# Fitting a minibinder to an LSM domain protein

The starting design is a helical minibinder of 90 residues, set against an LSM domain-containing protein from Ligilactobacillus hayakitensis. It lays its first helix along the target's strands, while helices 4 and 5 meet a neighboring loop. All structures and changes in binding described here come from computation rather than measurement.

Target sequence: MELERYLKNNLIRITFTDGEMLIGRPSDFMQECDDEDGANLVVIPTEGKLKGKYVCCFEHEVVNVEVIE

Starting binder: GSDAFFEPRIRAAAKRLFRRVERRLGSLEDIRAQLRRAIEAAFADDPELRREGLRLIDEARTPEELQEALEDLFEANFGEFAFYLERLLQ

This is the structural model for those sequences.
């Protein structure tokens, strides 16, 4: 799923292929990382156990994005 | 959410940031200096976390060890640390 367009949003909910989910602020978009997992959106969760961490959300692992703000 | 699912993706974000810092600065000692400054800024109000972060950075002897120290800080830590580090890259 293409993710770069969500970089402009303040708050999104991301659902992954395995059913995992997070709600957070998009921070950056990257075409590649060295472990070669591909294009990703870096998201900072605003709630839950992962609040405040930086999470790479890889395009091939995301099935849905809901824009909250 | 599962820690096993997200932990590698948190460490991936740290690895990506380290490589940006490495490409920008090129020198292990310049990278260490910038990481130290970021730790001092982010944990100014928490001497224990500041001391532990500085220890991790100062004990690393190779680029790989320094990257691992950064990954550990991201996993244990706050977006605020990454925020200060990103500002130093600009």
């Amino acid at each position: 799923m293409e993710l770069e367009r969500y970089l402009k949003n303040n708050l999104i909910r991301i659902t992954f292929t395995d059913g995992e989910m997070l709600i957070g602020r998009p921070s950056d978009f990257m075409q590649e990382c060295d472990d070669e997992d591909g294009a990703n959106l870096v998201v900072i969760p605003t709630e839950g156990k992962l609040k405040g961490k930086y999470v790479c959300c890889f395009e091939h692992e995301v099935v849905n994005v809901e824009v909250i703000e | 959410g599962s820690d096993a699912f997200f932990e590698p993706r948190i460490r991936a974000a740290a690895k990506r940031l380290f490589r940006r810092v490495e490409r920008r600065l090129g020198s292990l000692e310049d990278i260490r200096a910038q990481l130290r400054r970021a730790i001092e800024a982010a944990f100014a109000d928490d001497p224990e976390l500041r001391r532990e972060g500085l220890r991790l950075i100062d004990e690393a002897r190779t680029p790989e060890e320094l990257q691992e120290a950064l990954e550990d800080l991201f996993e244990a830590n706050f977006g605020e640390f990454a925020f200060y580090l990103e500002r130093l890259l600009q």

Near the start of helix 1, binder F5 and F6 rest on a patch around the target's F16. Binder R9 makes a backbone hydrogen bond with the target's C56 and a salt bridge with its E61. Farther along, binder R16, R19 and R20 pair with target aspartates. Binder A13, F74 and A82 gather around the target's Y54, next to the loop carrying G52 and K53.

Each variant is built on, and compared with, the best design so far, which we call the template.

## Helix 1 and the target's strands

With F6->Y, R9->W, N77->F and A82->V, the predicted complex seems much more loosely bound. The variant has no reliable pose, so we can only read what the old residues did. Binder F6 sat among the target's F16, E20, L22, L50 and V55, and R9 lay against F58 while pairing with E61. Binder N77 grazed the target loop, and A82 touched Y54. Losing the salt bridge or crowding a snug site could each hurt, but the mutations cannot be judged separately. The template stays.

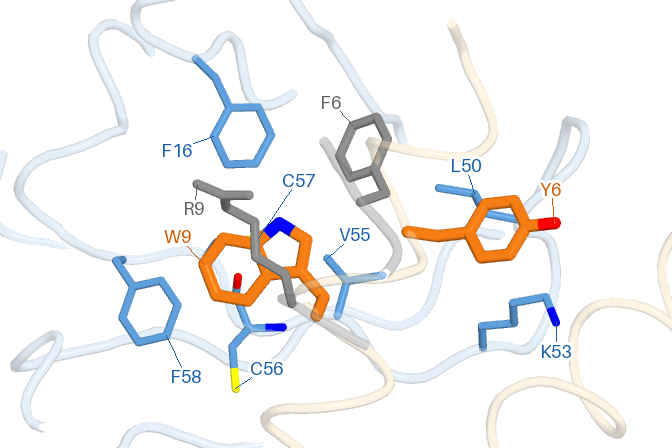
R9->W and F6->Y laid onto the earlier pose near target F16, L50, V55, C56 and F58, with old side chains in gray, new ones in orange and target residues in blue. In every panel, a dashed line is a polar contact in that particular model; a bond that most other predictions lack is treated as absent in the text.

Computationally, the binder carrying I10->P binds far less favorably than the template. Binder I10 packed against the target's K53, and with proline the model finds no convincing placement. Proline lacks a backbone NH and tends to bend a helix, so it probably disturbs the stretch that presents F6 and R9 as well. We keep isoleucine.

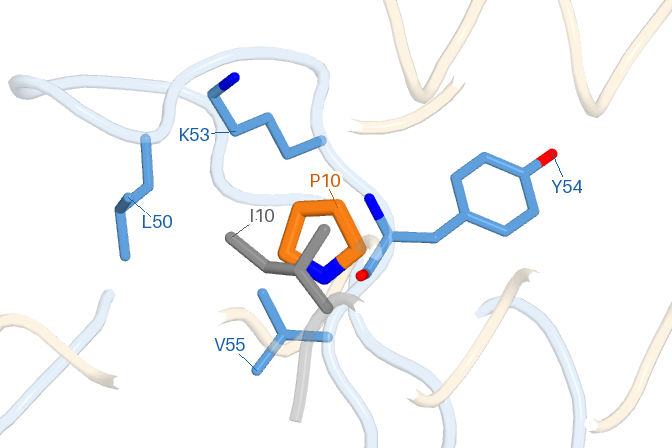
I10->P superimposed on the earlier pose, beside target L50, K53, Y54 and V55.

With L17->F introduced, the predicted affinity for the target rises. Neither residue holds a steady target contact at this helix 1 position, so direct packing does not explain the gain. The changes lie elsewhere: binder R16 switches its salt bridge from the target's D28 to D35, binder D3 stops packing on K49, and binder E86 no longer sits close to the like-charged D28. The larger ring may settle the helices a little differently. F17 joins the template.

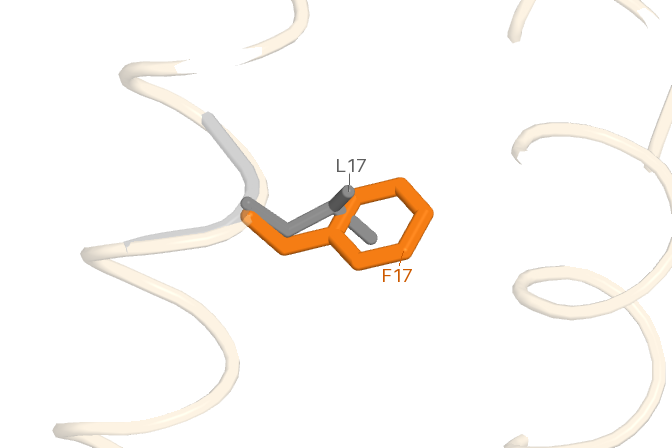
L17->F, with no target residue near enough to be drawn.

What F5->Y, R9->F, I10->V and E75->K produce is much weaker predicted binding, with no dependable pose. In the template, binder F5 covers the target's F16, D18 and E20, while I10 and E75 both meet K53. Phenylalanine at position 9 cannot pair with the target's E61, and lysine at 75 could bring a positive charge near K53. Either is a plausible cost, though neither is isolated, and the set is dropped.

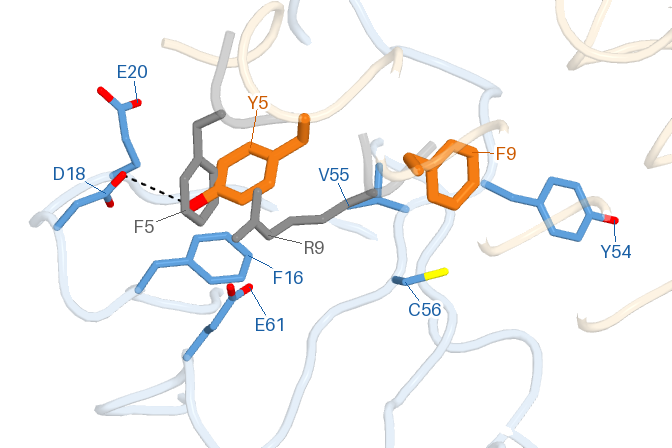
R9->F and F5->Y, with target F16, D18, E20, V55, C56 and E61 among the residues shown.

With F6->E alone, the modelled complex seems far more loosely bound. The ring of binder F6 filled a largely hydrophobic pocket lined by the target's F16, L22, L50 and V55. The variant cannot be placed with confidence, but the chemistry suggests why it suffers: a carboxylate is costly to bury, and here it would also neighbor the target's E20. Phenylalanine stays.

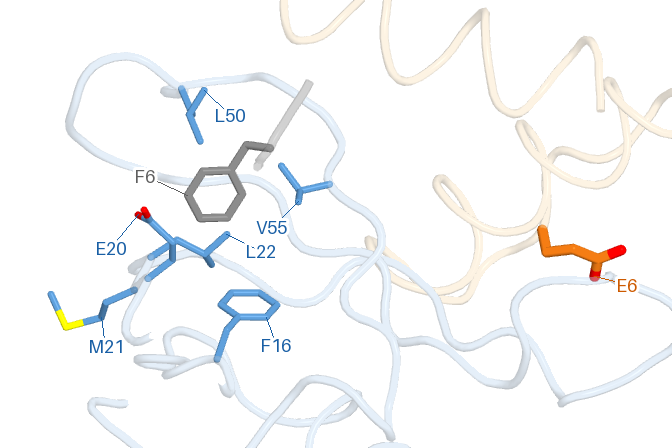
F6->E overlaid on the earlier pose, among target F16, E20, M21, L22, L50 and V55.

The binder carrying F5->T, F6->I, A13->I and N77->K is computed to bind much less favorably than the template, and its position on the target is uncertain. Both rings over the target's F16 give way to smaller, branched side chains, while a bulkier one arrives where binder A13 met Y54. Binder N77, which in this template hydrogen bonds to the backbone of the target's K51 and K53, becomes a lysine beside those lysines. Any of these could contribute, and none is kept.

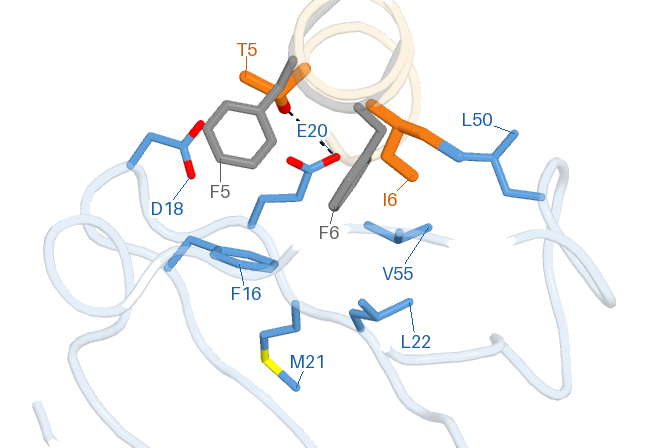
F6->I and F5->T next to target F16, D18, E20, L22, L50 and V55.

With R9->Y and R16->L introduced, predicted affinity falls steeply, and no trustworthy pose emerges. Binder R9 paired with the target's E61, while R16 paired with D35 and lay across M30 and F58. The replacements offer nonpolar surface but no positive charge, which may suit this acidic region poorly. We cannot tell which loss matters more, and the template is unchanged.

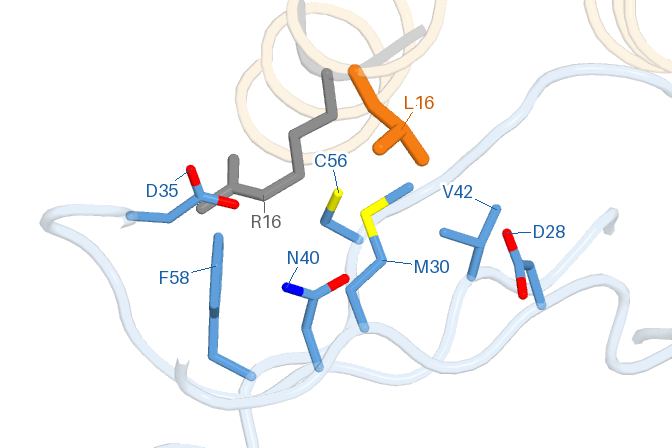
R16->L placed on the earlier pose, near target D28, M30, D35, N40 and F58.

## Helix 5 and the middle of helix 1

What A82->R produces in the model is far weaker binding. Binder A82, on helix 5, tucked its methyl group against the target's Y54. Arginine might seem a good partner for the nearby target D28, yet the variant has no well-defined pose. A likely reading is that there is too little room for a long, charged side chain. Alanine is retained.

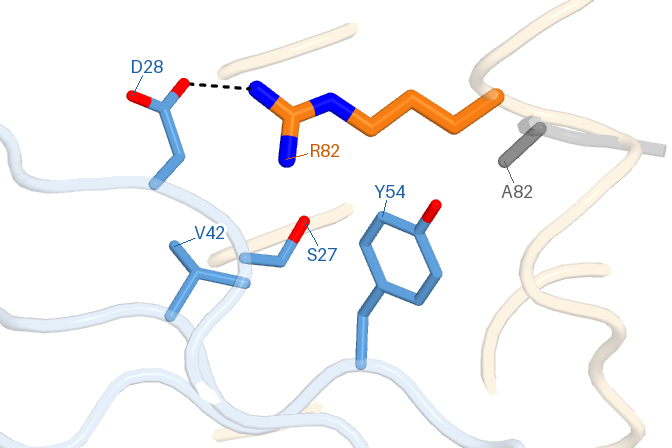
A82->R beside target S27, D28, V42 and Y54.

With R16->Q and G79->V, the predicted complex seems more tightly bound. Binder Q16 gives up the arginine's salt bridge with the target's D35 and its packing on F58, but stays against M30 and adds a hydrogen bond to N40. On helix 5, binder G79 only brushed the target loop, whereas V79 packs against G52, whose lack of a side chain leaves room for a close approach. The credit belongs to the pair, though it does show that position 16 can manage without a charge. Both mutations carry forward.

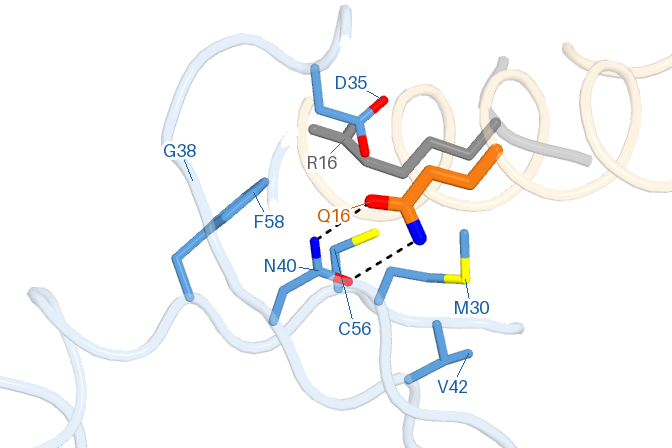
R16->Q with target M30, D35, N40, V42 and F58 around it.

Computationally, the binder carrying R9->V, I10->S, Q16->A and A76->M binds far worse than the template, with no credible pose. The helix 1 mutations all shorten side chains that reached the target: R9 to F58 and E61, I10 to K53, and Q16 to M30 and N40. Binder A76, in a loop, had only skimmed K53. Every variant that replaces R9 has fared badly, but always with other mutations aboard, so its importance remains an inference. The set is discarded.

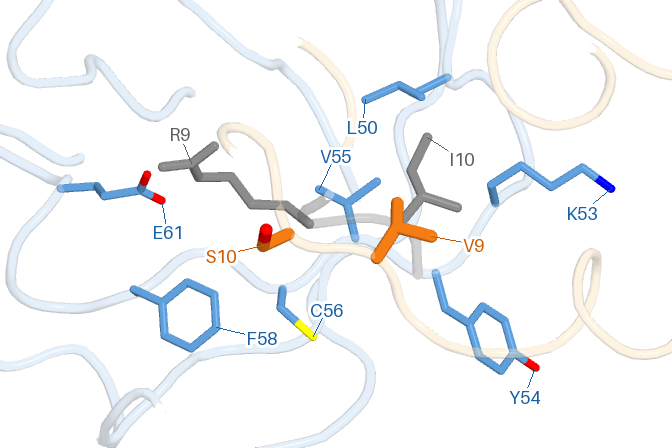
R9->V and I10->S near target K53, Y54, V55, C56, F58 and E61.

## Helix 4 and the acidic edge

With F74->Y introduced, the computed affinity falls sharply. Binder Y74, on helix 4, still packs on the target's Y54 as the phenylalanine did, and even shows a backbone hydrogen bond to K53. These contacts do not explain the loss. Perhaps the added hydroxyl is poorly accommodated where the binder's helices meet. F74 stays.

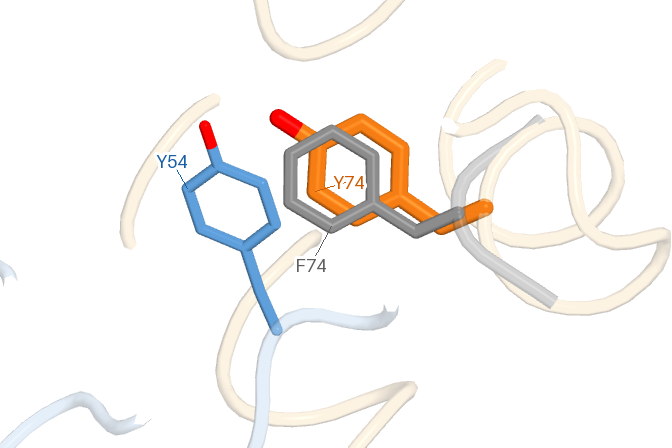
F74->Y alongside target Y54.

What K15->R produces is essentially unaltered predicted binding. Binder K15, on helix 1, had only glancing contact with the target's E36, and the arginine finds no lasting partner. Exchanging positive residues at the fringe of the interface appears to matter little here, and the template keeps lysine.

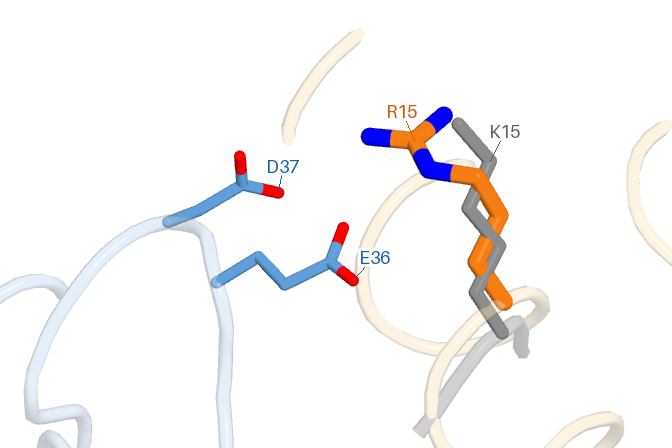
K15->R near target E36 and D37.

With R20->K, the modelled complex seems about as tightly bound. Binder K20 forms the same salt bridge to the target's D28 that the arginine made, which suggests that either positive side chain serves at this end of helix 1. With nothing gained, R20 remains.

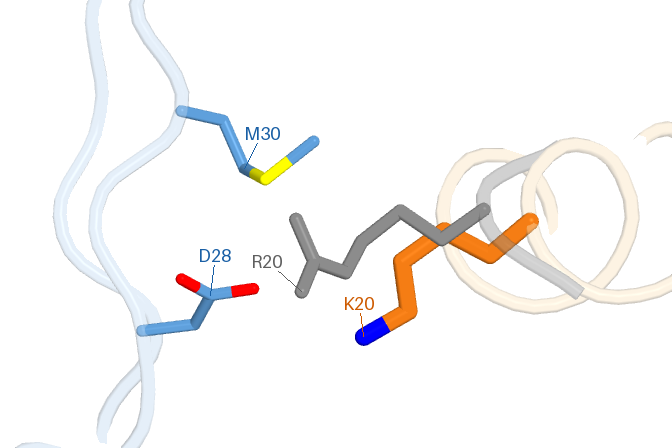
R20->K next to target D28 and M30.

The binder carrying F74->E is predicted to bind much less favorably than the template. Glutamate loses the ring's packing on the target's Y54 and makes no stable target contact of its own. Binder E75 also loses its backbone hydrogen bond to K53, although A13 picks up contact with V55. Since tyrosine fared badly too, position 74 seems to prefer a wholly nonpolar ring, and phenylalanine is kept.

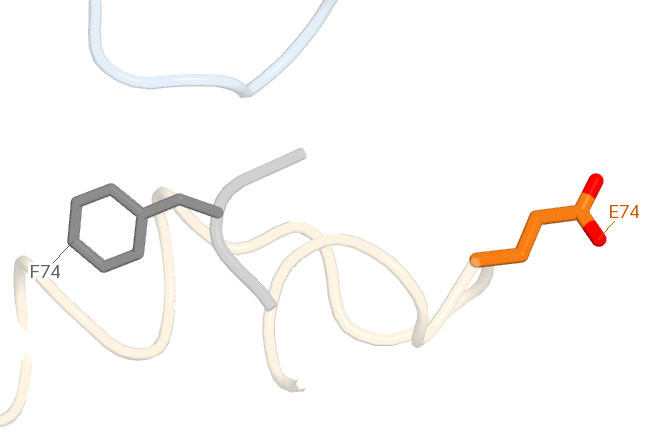
F74->E with the old binder laid onto the new pose, and no target residue close enough to draw.

## The F16 pocket and the surroundings of Y54

With F6->W, E75->V and A76->G introduced, predicted affinity rises. Binder W6 keeps the phenylalanine's pocket contacts and extends to the target's M21, as a larger, mostly nonpolar ring might. Binder V75 retains the backbone hydrogen bond to the target's K53, which evidently does not need glutamate. Binder G76 now makes one to K53 as well, perhaps helped by glycine's flexibility. The shares of the gain are unknown, and all three enter the template.

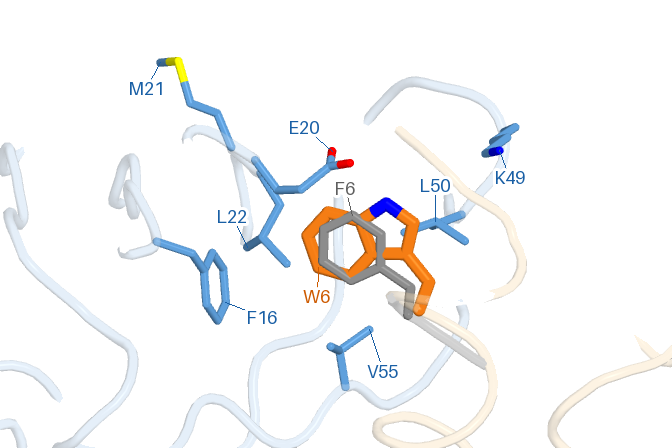
F6->W among target F16, E20, M21, L22, L50 and V55.

What A14->G, K15->R, G53->A and F83->H produce is tighter predicted binding. Binder positions 14 and 53, in helices 1 and 3, have no steady target contact before or after. Binder K15 had formed a salt bridge with the target's E36 in this template, while R15 only brushes D35 and E36. The clearest new contact is on helix 5, where binder F83 grazed the target's Y54 and H83 both packs on it and hydrogen bonds to it. A ring with polar nitrogens suits a tyrosine partner, though histidine is not tested alone. The whole set is adopted.

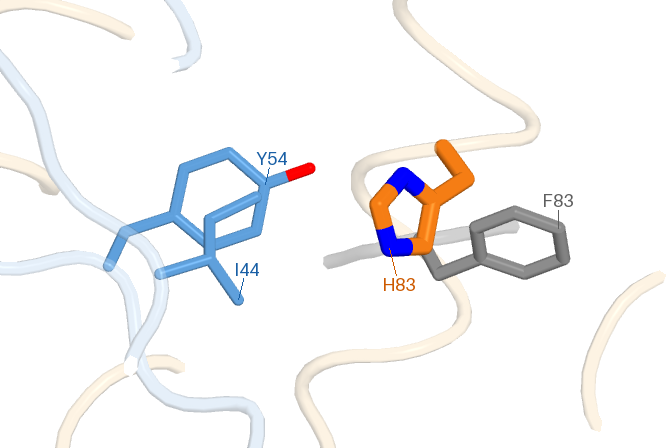
F83->H beside target I44 and Y54.

With E86->D, the computed complex seems more tightly bound. Binder E86, on helix 5, hydrogen bonded to the target's Y54. The shorter aspartate keeps that bond, packs against the ring and adds a hydrogen bond to S27. Elsewhere, binder F17 gains packing on Y54, V79 packs on G52 and H83 bonds to the G52 backbone, while R20 loses its salt bridge with D28. The shorter reach may let helix 5 seat more closely. D86 is kept.

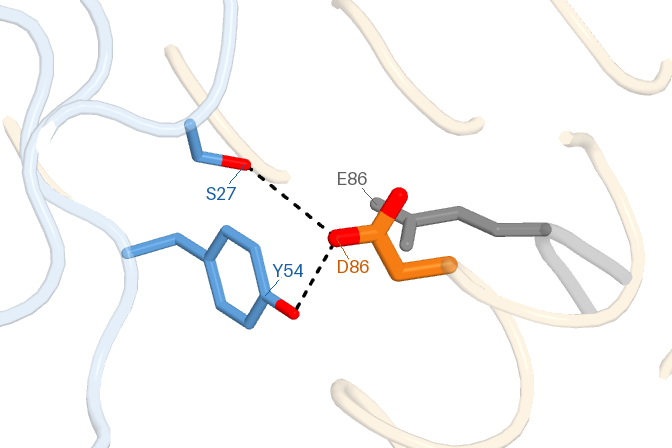
E86->D with target S27 and Y54.

## What the target asks of a binder

The variant with D86 is the best design overall. It has a confidently modelled interface and is predicted to bind far better than the start. It carries F6->W, A14->G, K15->R, R16->Q, L17->F, G53->A, E75->V, A76->G, G79->V, F83->H and E86->D.

Final binder: GSDAFWEPRIRAAGRQFFRRVERRLGSLEDIRAQLRRAIEAAFADDPELRREALRLIDEARTPEELQEALEDLFVGNFVEFAHYLDRLLQ

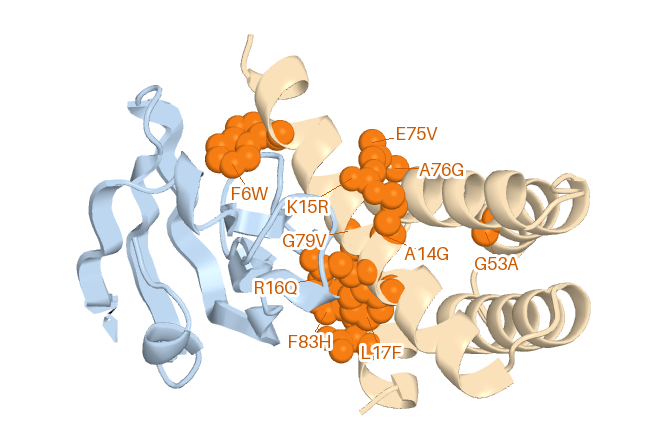
The final complex, with the target in pale blue, the binder in pale orange and side chains that differ from the start as orange spheres.

The predictions favor a large hydrophobic ring, phenylalanine or tryptophan, at binder position 6 in the pocket by the target's F16, with F5 alongside. They favor an unbroken first helix that holds I10 against the target's K53. R9 is probably worth keeping for its reach to the target's F58 and E61, although it is never changed alone.

Around the target's Y54, the favored binder places phenylalanines at 17 and 74, alanines at 13 and 82, and hydrogen-bonding partners in H83 and a short D86. Valine at 79 fits against the target's G52, and backbone bonding near position 75 holds K53. The acidic edge looks more forgiving: neutral Q16 serves beside the target's M30 and N40, and lysine and arginine fare alike at 15 and 20, with R15 pairing with the target's E36 and D37 in the final model.

The predictions argue against an acid at binder position 6, proline at 10, arginine at 82, and either a charge or an added hydroxyl at 74.